# A nanobody against the helical face of a glutaredoxin family protein

The starting design is a 125-residue nanobody (VHH) that lies against the helices of its target, a glutaredoxin family protein from Bacillota, using its framework as well as its CDR loops. All the structures and binding effects here come from computation, not measurement.

Target: MVMIHFYTKKACLLCDEAKLMLEFFQDEYDFNVRECDIYTNDLWLEKYQLLIPCVKVNNAILDASQLNWETLRNFLDQYVGNKR

Starting design: EVQLVESGGGLVQPGGSLTLSCAASGFTVSSYSSAWYRQAPGKKRELVAGINKRGTIRYMDSVKGRFTISRDNAKNSVYLQMNSLRAEDTAVYYCATLIPRSLLGSSSSGSPLLWGQGTLVTVSS

Backbone model:
Amino acid sequence: MVMIHFYTKKACLLCDEAKLMLEFFQDEYDFNVRECDIYTNDLWLEKYQLLIPCVKVNNAILDASQLNWETLRNFLDQYVGNKR
Amino acid sequence: EVQLVESGGGLVQPGGSLTLSCAASGFTVSSYSSAWYRQAPGKKRELVAGINKRGTIRYMDSVKGRFTISRDNAKNSVYLQMNSLRAEDTAVYYCATLIPRSLLGSSSSGSPLLWGQGTLVTVSS
Repeated sequence: MVMIHFYTKKACLLCDEAKLMLEFFQDEYDFNVRECDIYTNDLWLEKYQLLIPCVKVNNAILDASQLNWETLRNFLDQYVGNKR
Repeated sequence: EVQLVESGGGLVQPGGSLTLSCAASGFTVSSYSSAWYRQAPGKKRELVAGINKRGTIRYMDSVKGRFTISRDNAKNSVYLQMNSLRAEDTAVYYCATLIPRSLLGSSSSGSPLLWGQGTLVTVSS
């Protein structure tokens, strides 16, 4: 089962929307989500503060400028595949 | 062909209520996740509420406690009950359903969300 790292922060409307998209797609794709609040880790803050909300699988990243329903579905098709 | 049609919009005073309906045709709406979005003049379309195929419901904070999303499988429809309406709720409201690419065609393009045409809600005294 694929692990998606979801880099996010509190009080973020775009982040809340992205989280809902992931939750909706979990009924259709087989993946787990690790929610990574960037303000709890200095390395995450340094690396991701300009990219959140973003989703990551291995080395592939879909950042806030790219993230929407269509691009997230395409990302999941490519890196997660179909839900059983 | 697949389609969503919204209805129930109108003019209402602050504090009032409206029920929006979204009728689906060409597919079973309860098999997929659905959401309501809204777009105020000059603003980006924003998510309001969603319901997935298992019945899990989420609301954005701006509408929590005032709006209720629901689904009626017998009528193949999704609803948005809007209570305690405010001027900032004025927008065109859109129903959207996350449908598989196979229902959009084998060479599908554009959004994986099927959109309705929208229904206007105006909250004004």

Numbering runs sequentially along each chain, not by an antibody scheme. From the binder's CDR3, Leu98 and Leu113 rest against target Trp69, and Pro112 against target Glu70. In the framework, Tyr37 hydrogen-bonds to that same tryptophan, Leu47 covers target Glu17 and Leu20, and Met60 meets target Asp16.

In CDR2, Asn52 leans on target Phe24 and hydrogen-bonds to target Asp27, which binder Arg54 also touches. Binder Arg58 lies along target Leu20 and forms a salt bridge with target Glu23.

## Opposite target Trp69 and Phe24

Predicted binding by the L98N variant trails far behind that of the starting design. Leu98 gives CDR3 a hydrophobic surface to set against target Trp69, and with asparagine there the binder has no reliable placement. A polar amide is presumably a poor partner for the indole ring, since burying it costs hydrogen bonds to water.

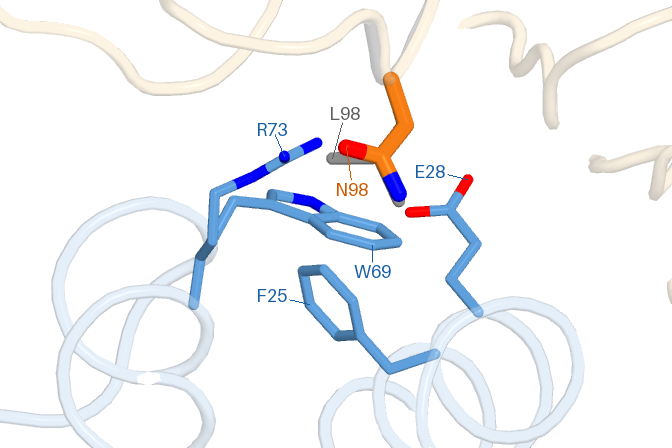
L98N laid onto the earlier pose, with the old side chain gray, the new one orange, and target Phe25, Glu28, Trp69 and Arg73 blue. The close-ups each come from a single predicted structure, whose polar contacts are dashed; some don't hold up in repeat predictions, and the text doesn't count them.

Let's talk about L98R. It is predicted to hurt binding badly. A long, charged side chain replaces the leucine on target Trp69, and no convincing complex emerges. Arginine can stack on tryptophan in other settings, but I suspect that burying its charge costs too much here.

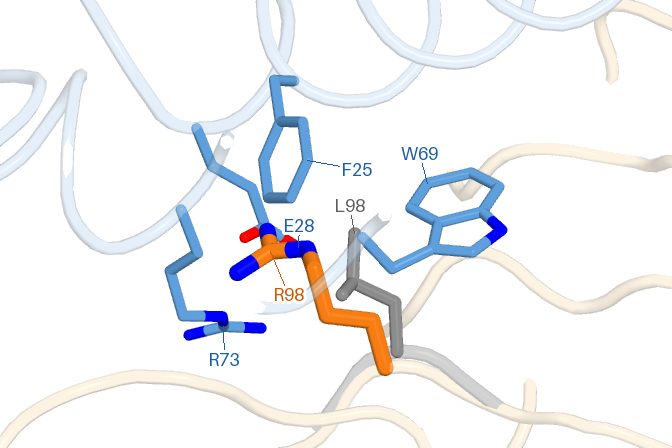
L98R laid onto the earlier pose, with target Phe25, Glu28, Trp69 and Arg73.

Here's my read on G50D: probably a large loss in predicted affinity. Gly50, in CDR2, only grazes target Phe24, and the aspartate variant cannot be placed with confidence. The edit adds both bulk and charge beside an aromatic ring, and either could be the trouble.

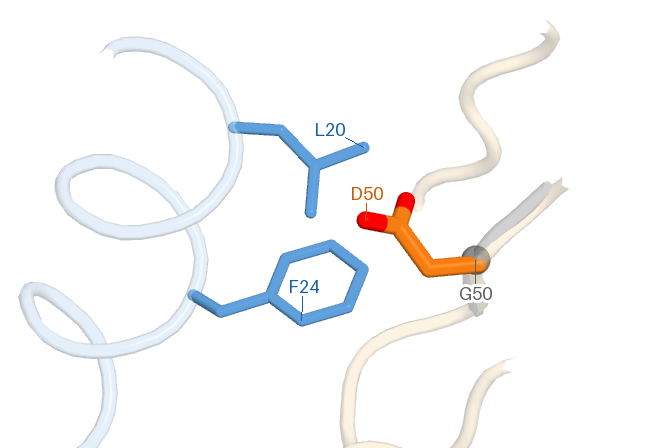
G50D on the earlier pose, beside target Leu20 and Phe24.

Computed binding by the L98H variant falls well short of that of the starting design. The leucine's contact with target Trp69 gives way to an uncertain pose. Histidine offers a ring, but a polar one, which seems no substitute for an aliphatic side chain. Leu98 stays.

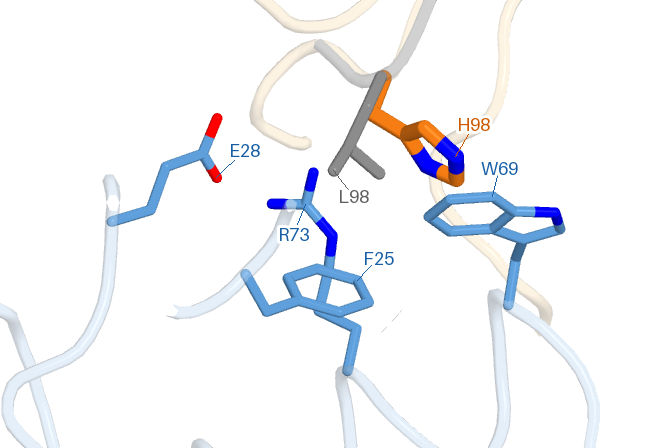
L98H on the earlier pose, among target Phe25, Glu28, Trp69 and Arg73.

## Around target Arg73 and Leu20

Let's turn to G110S. It helps predicted binding. Gly110, in CDR3, only brushes target Glu70, whereas Ser110 hydrogen-bonds through its backbone to target Arg73. Because that bond uses the main chain, serine may act by restricting a flexible loop.

Elsewhere, binder Ala35 now meets target Phe24, and binder Tyr37 gains a hydrogen bond to target Glu17. At target Asp27, binder Arg54 trades simple packing for a salt bridge, while binder Asn52 loses its hydrogen bond. This variant becomes the working design, on which the following edits are made.

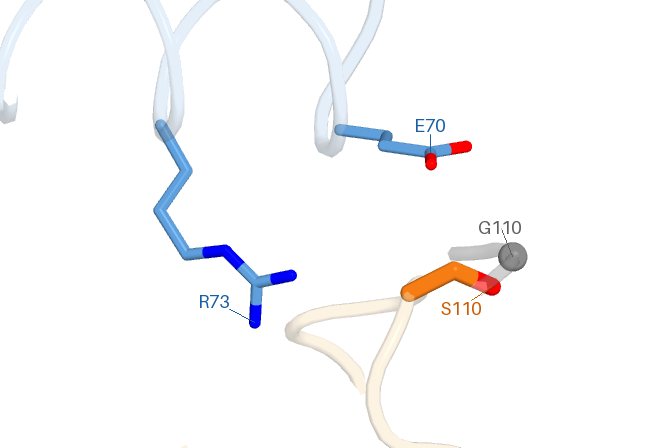
G110S with target Glu70 and Arg73.

My read on G50V is a steep drop in expected affinity. Binder Gly50 now lightly touches both Leu20 and Phe24 of the target, and valine leaves no dependable pose. A hydrophobic side chain ought to suit those neighbours chemically, so I infer a shortage of room.

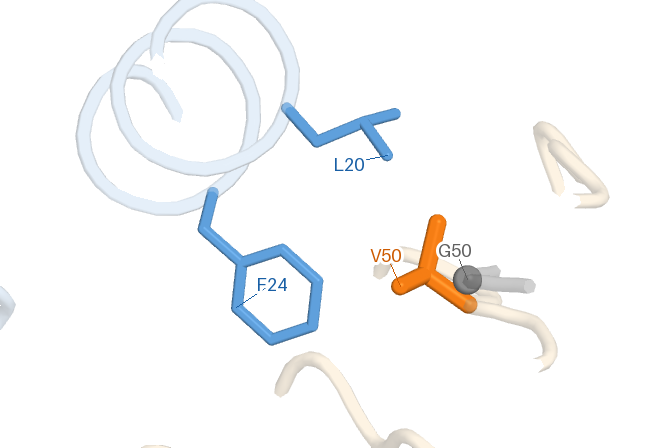
G50V with target Leu20 and Phe24.

Modelled binding by the S111T variant is far weaker than that of the working design. Ser111, in CDR3, skims target Arg73, while threonine skims target Trp69 and Glu70 instead. The clearer changes lie elsewhere: binder Tyr37 and Ser110 lose their hydrogen bonds to target Glu17 and Arg73, respectively, and binder Arg58 comes off target Lys19. Threonine's branch near the backbone may alter how the loop sits.

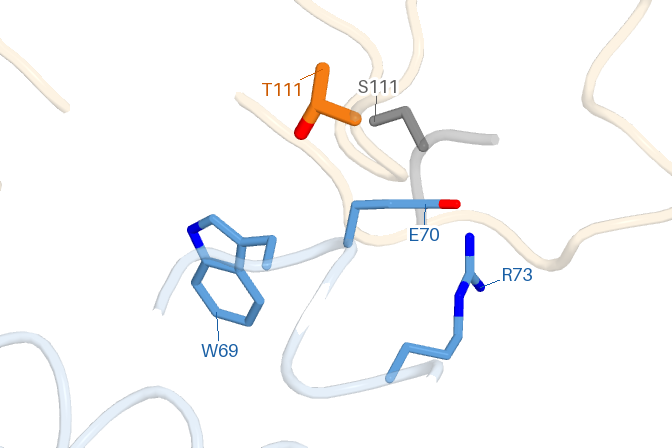
S111T with target Trp69, Glu70 and Arg73.

## The CDRs along the target's helices

Consider S33R. It is expected to hurt binding severely. Ser33, in CDR1, sits against target Phe24 and hydrogen-bonds to target Asp27, but the arginine variant finds no settled position. Although a salt bridge to that aspartate looks plausible on paper, a space that suits serine probably cannot hold so long a side chain.

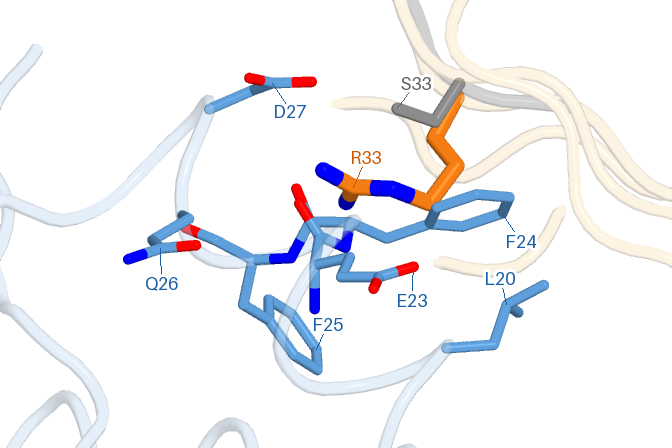
S33R laid onto the earlier pose, with target residues including Glu23, Phe24 and Asp27.

For P112R, my read is probably a large loss in computed affinity. Pro112, in CDR3, nestles among target Trp69, Glu70 and Arg73, and with arginine the binding mode is unresolved. The edit removes a compact ring that constrains the backbone. It could also bring a positive charge close to target Arg73.

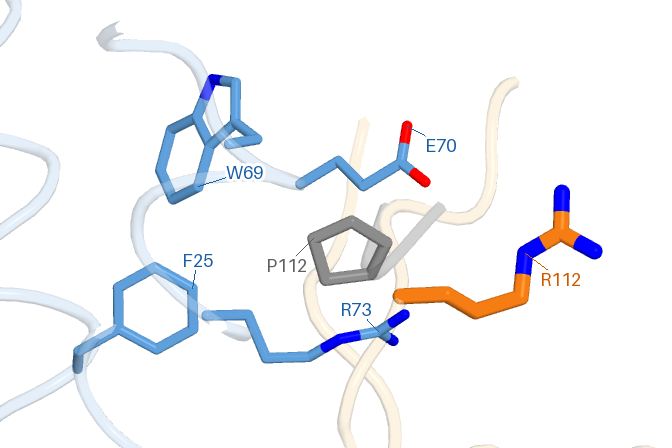
P112R on the earlier pose, with target Phe25, Trp69, Glu70 and Arg73.

Predicted binding by the R101W variant lags far behind that of the working design. Arg101, in CDR3, lies against target Arg73 despite their like charges and makes a salt bridge with target Asp77. Tryptophan yields no trustworthy pose. My inference is that the salt bridge outweighs the repulsion, though the bulky indole may also fit poorly.

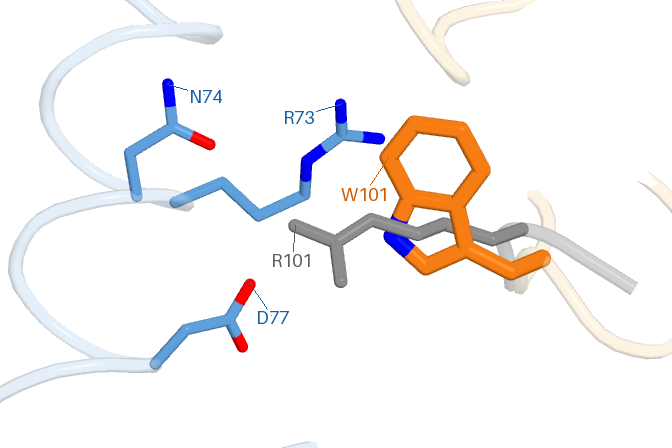
R101W on the earlier pose, with target Arg73, Asn74 and Asp77.

Now take G50K. It sharply weakens modelled binding. Where the binder's glycine just reaches target Leu20 and Phe24, lysine leaves the complex poorly defined. Positive, negative and neutral side chains have all fared badly here, which points to size more than charge.

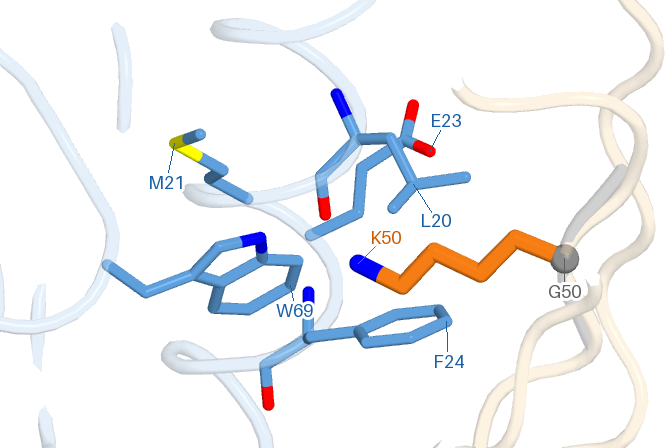
G50K on the earlier pose, with target Leu20, Met21, Glu23, Phe24 and Trp69.

Here's my read on Y32N: probably no real difference in predicted affinity. Tyr32, in CDR1, has only a glancing contact with target Glu28, and asparagine makes no consistent contact. The ring appears to add little to the interface. The working design keeps its tyrosine.

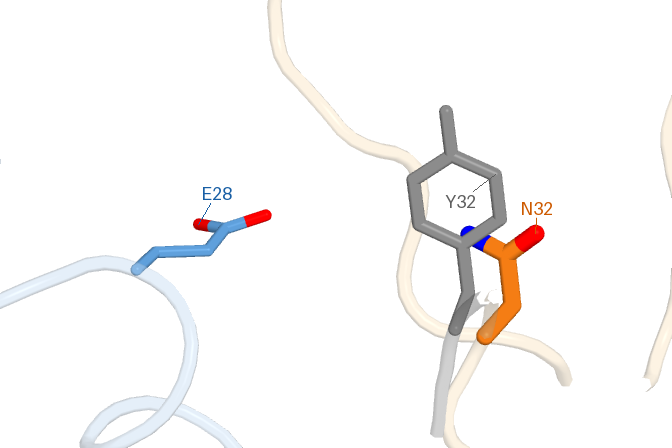
Y32N with target Glu28.

## CDR3 beside target Glu70 and Arg73

Computed binding by the P112V variant trails that of the working design. The binder's proline touches target Trp69, Glu70 and Arg73, but valine holds only Glu70, and the pose shifts. Binder Ala35 leaves target Phe24, and binder Tyr37 loses its bond to target Glu17.

In exchange, binder Asn52 hydrogen-bonds to target Asp27 and the backbone of target Phe24, while binder Lys53 moves from target Asp27 to Glu28. Those new contacts apparently do not make up for the fit that proline provides.

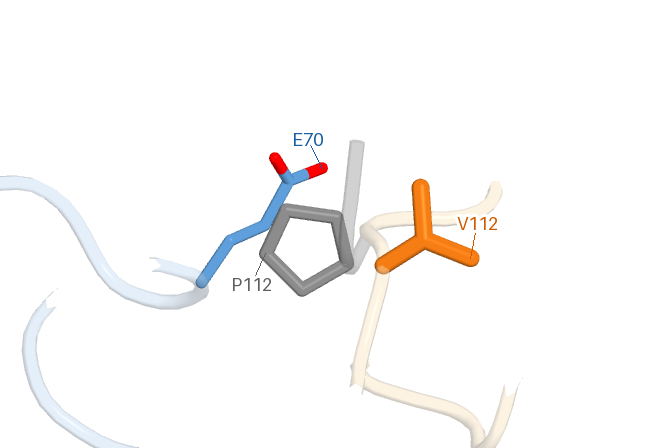
P112V with target Glu70, the old binder laid onto the new pose.

Let's talk about L104Y. It leaves predicted binding about where it was. Leu104, in CDR3, scarcely reaches target Arg73, and tyrosine finds no lasting partner. The position seems peripheral enough to tolerate a larger side chain, and the edit is not carried forward.

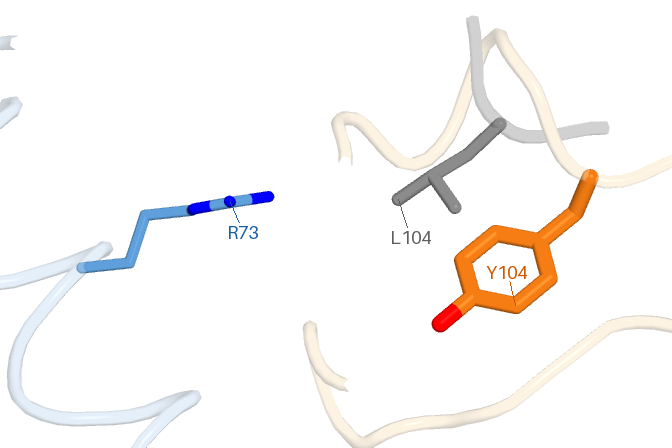
L104Y with target Arg73.

I read S111N as probably no real change in expected affinity. The binder swaps a faint contact with target Arg73 for a faint one with target Trp69, without the wider losses seen with threonine. Asparagine branches farther from the backbone, which may be why the loop accepts it. The working design retains Ser111.

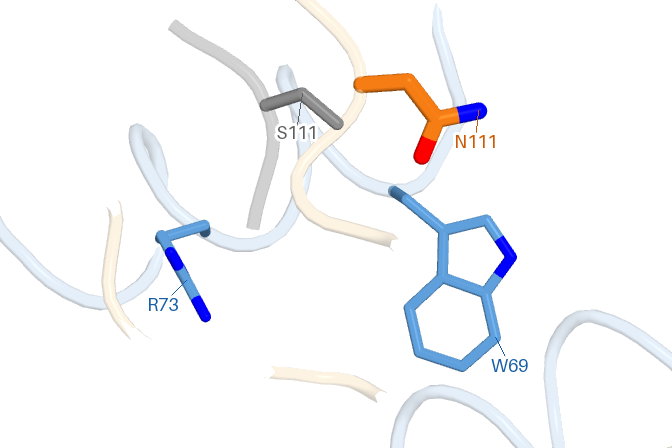
S111N with target Trp69 and Arg73.

Modelled binding by the P112I variant falls below that of the working design. Like valine, isoleucine keeps target Glu70, gives up Trp69 and Arg73, and shifts the pose. Binder Leu47 gains target Trp69, and binder Asn52 again bonds to target Asp27 and the Phe24 backbone. However, binder Ala35, Tyr37 and Lys53 lose their contacts with target Phe24, Glu17 and Asp27, respectively. Hydrophobicity alone does not seem to replace proline's shape and rigidity.

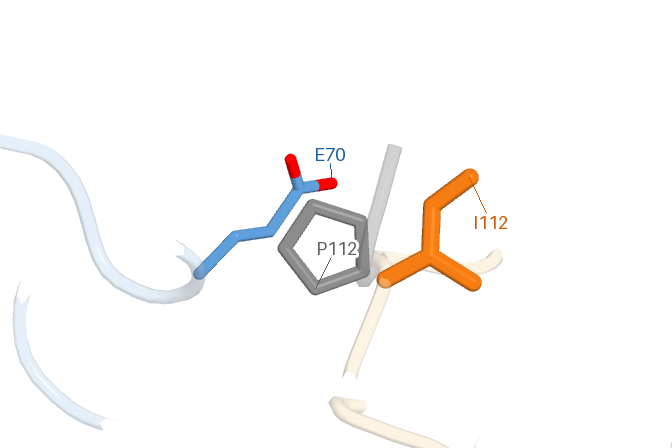
P112I with target Glu70, the old binder laid onto the new pose.

## CDR2 over target Leu20 and Phe24

Let's look at G50A. It is predicted to hurt binding a great deal. Alanine rests against target Leu20 and Phe24, which glycine only grazes, so the local contacts do not explain the loss. Elsewhere, though, binder Ala35 comes away from target Phe24 and binder Leu47 from target Glu17. Even a methyl group may prop the surfaces apart.

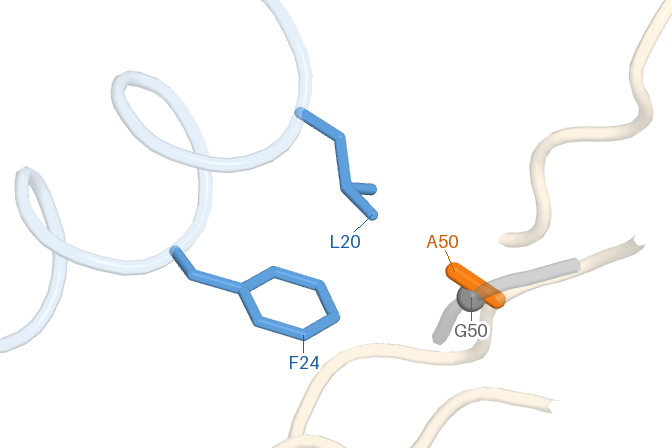
G50A with target Leu20 and Phe24.

My read on G50I is probably a large loss in computed affinity. In place of glycine's light touch on target Leu20 and Phe24, isoleucine presses on target Asp16 and Leu20. Binder Ala35, Arg58 and Met60 lose their packing against target Phe24, Lys19 and Asp16, respectively. Again, a side chain here seems to make contacts at its neighbours' expense.

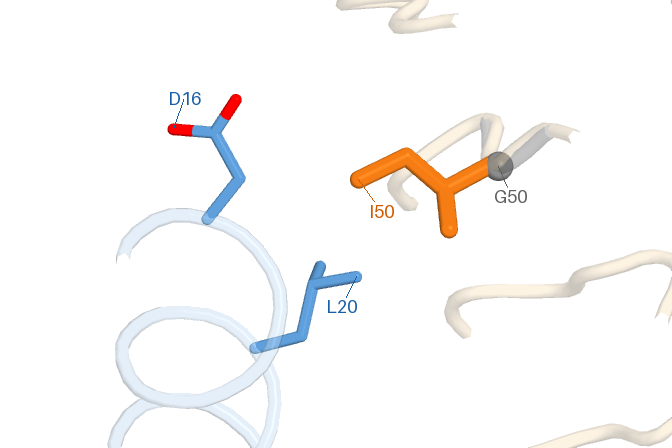
G50I with target Asp16 and Leu20, the old binder laid onto the new pose.

Predicted binding by the N52T variant surpasses that of the working design. Asn52, in CDR2, lies against target Phe24, and threonine keeps that contact while adding target Glu23. The asparagine makes no hydrogen bond to the target in the working design, so removing its amide probably costs little, and threonine's compact branched shape may fit the helix better. This edit is kept.

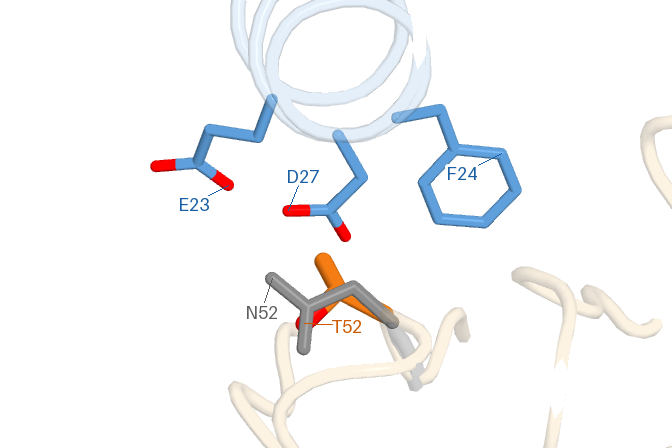
N52T with target Glu23, Phe24 and Asp27.

## The whole interface

The best design overall carries G110S and N52T. It is predicted to bind far better than the starting design, although confidence in its modelled interface is only moderate.

Final design: EVQLVESGGGLVQPGGSLTLSCAASGFTVSSYSSAWYRQAPGKKRELVAGITKRGTIRYMDSVKGRFTISRDNAKNSVYLQMNSLRAEDTAVYYCATLIPRSLLGSSSSSSPLLWGQGTLVTVSS

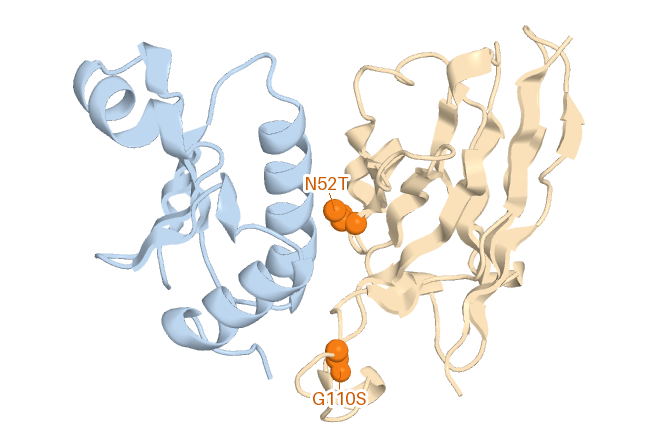
The final complex, with the target pale blue, the binder pale orange, and the side chains changed by G110S and N52T as orange spheres.

The predictions favor a binder that fits closely over the target's hydrophobic Leu20, Phe24, Phe25 and Trp69. In CDR3, that means an aliphatic leucine at 98, touching all three aromatic residues, and a rigid proline at 112. Against target Phe24, they favor a small serine at binder position 33, threonine at 52 and no side chain at 50. Binder Ala35, Tyr37, Leu47 and Leu113 complete this surface, though no variant tests them.

Around that core the target is largely acidic, and the modelled binder answers with positive side chains. Its Lys53, Arg54, Arg58 and Arg101 pair with target Glu28, Asp27, Glu23 and Asp77, respectively, with only Arg101 tested directly. Serine is favored over glycine at binder position 110, perhaps for loop shape, since its backbone bond to target Arg73 is not evident in the final complex.

On the binder, the predictions argue against polar or charged residues at 98, added bulk at 50, arginine at 33, tryptophan at 101, threonine at 111 and replacing Pro112. The peripheral edits at 32 and 104 make little difference. What they favor is a small adjustment that preserves the close fit over the target's aromatic residues.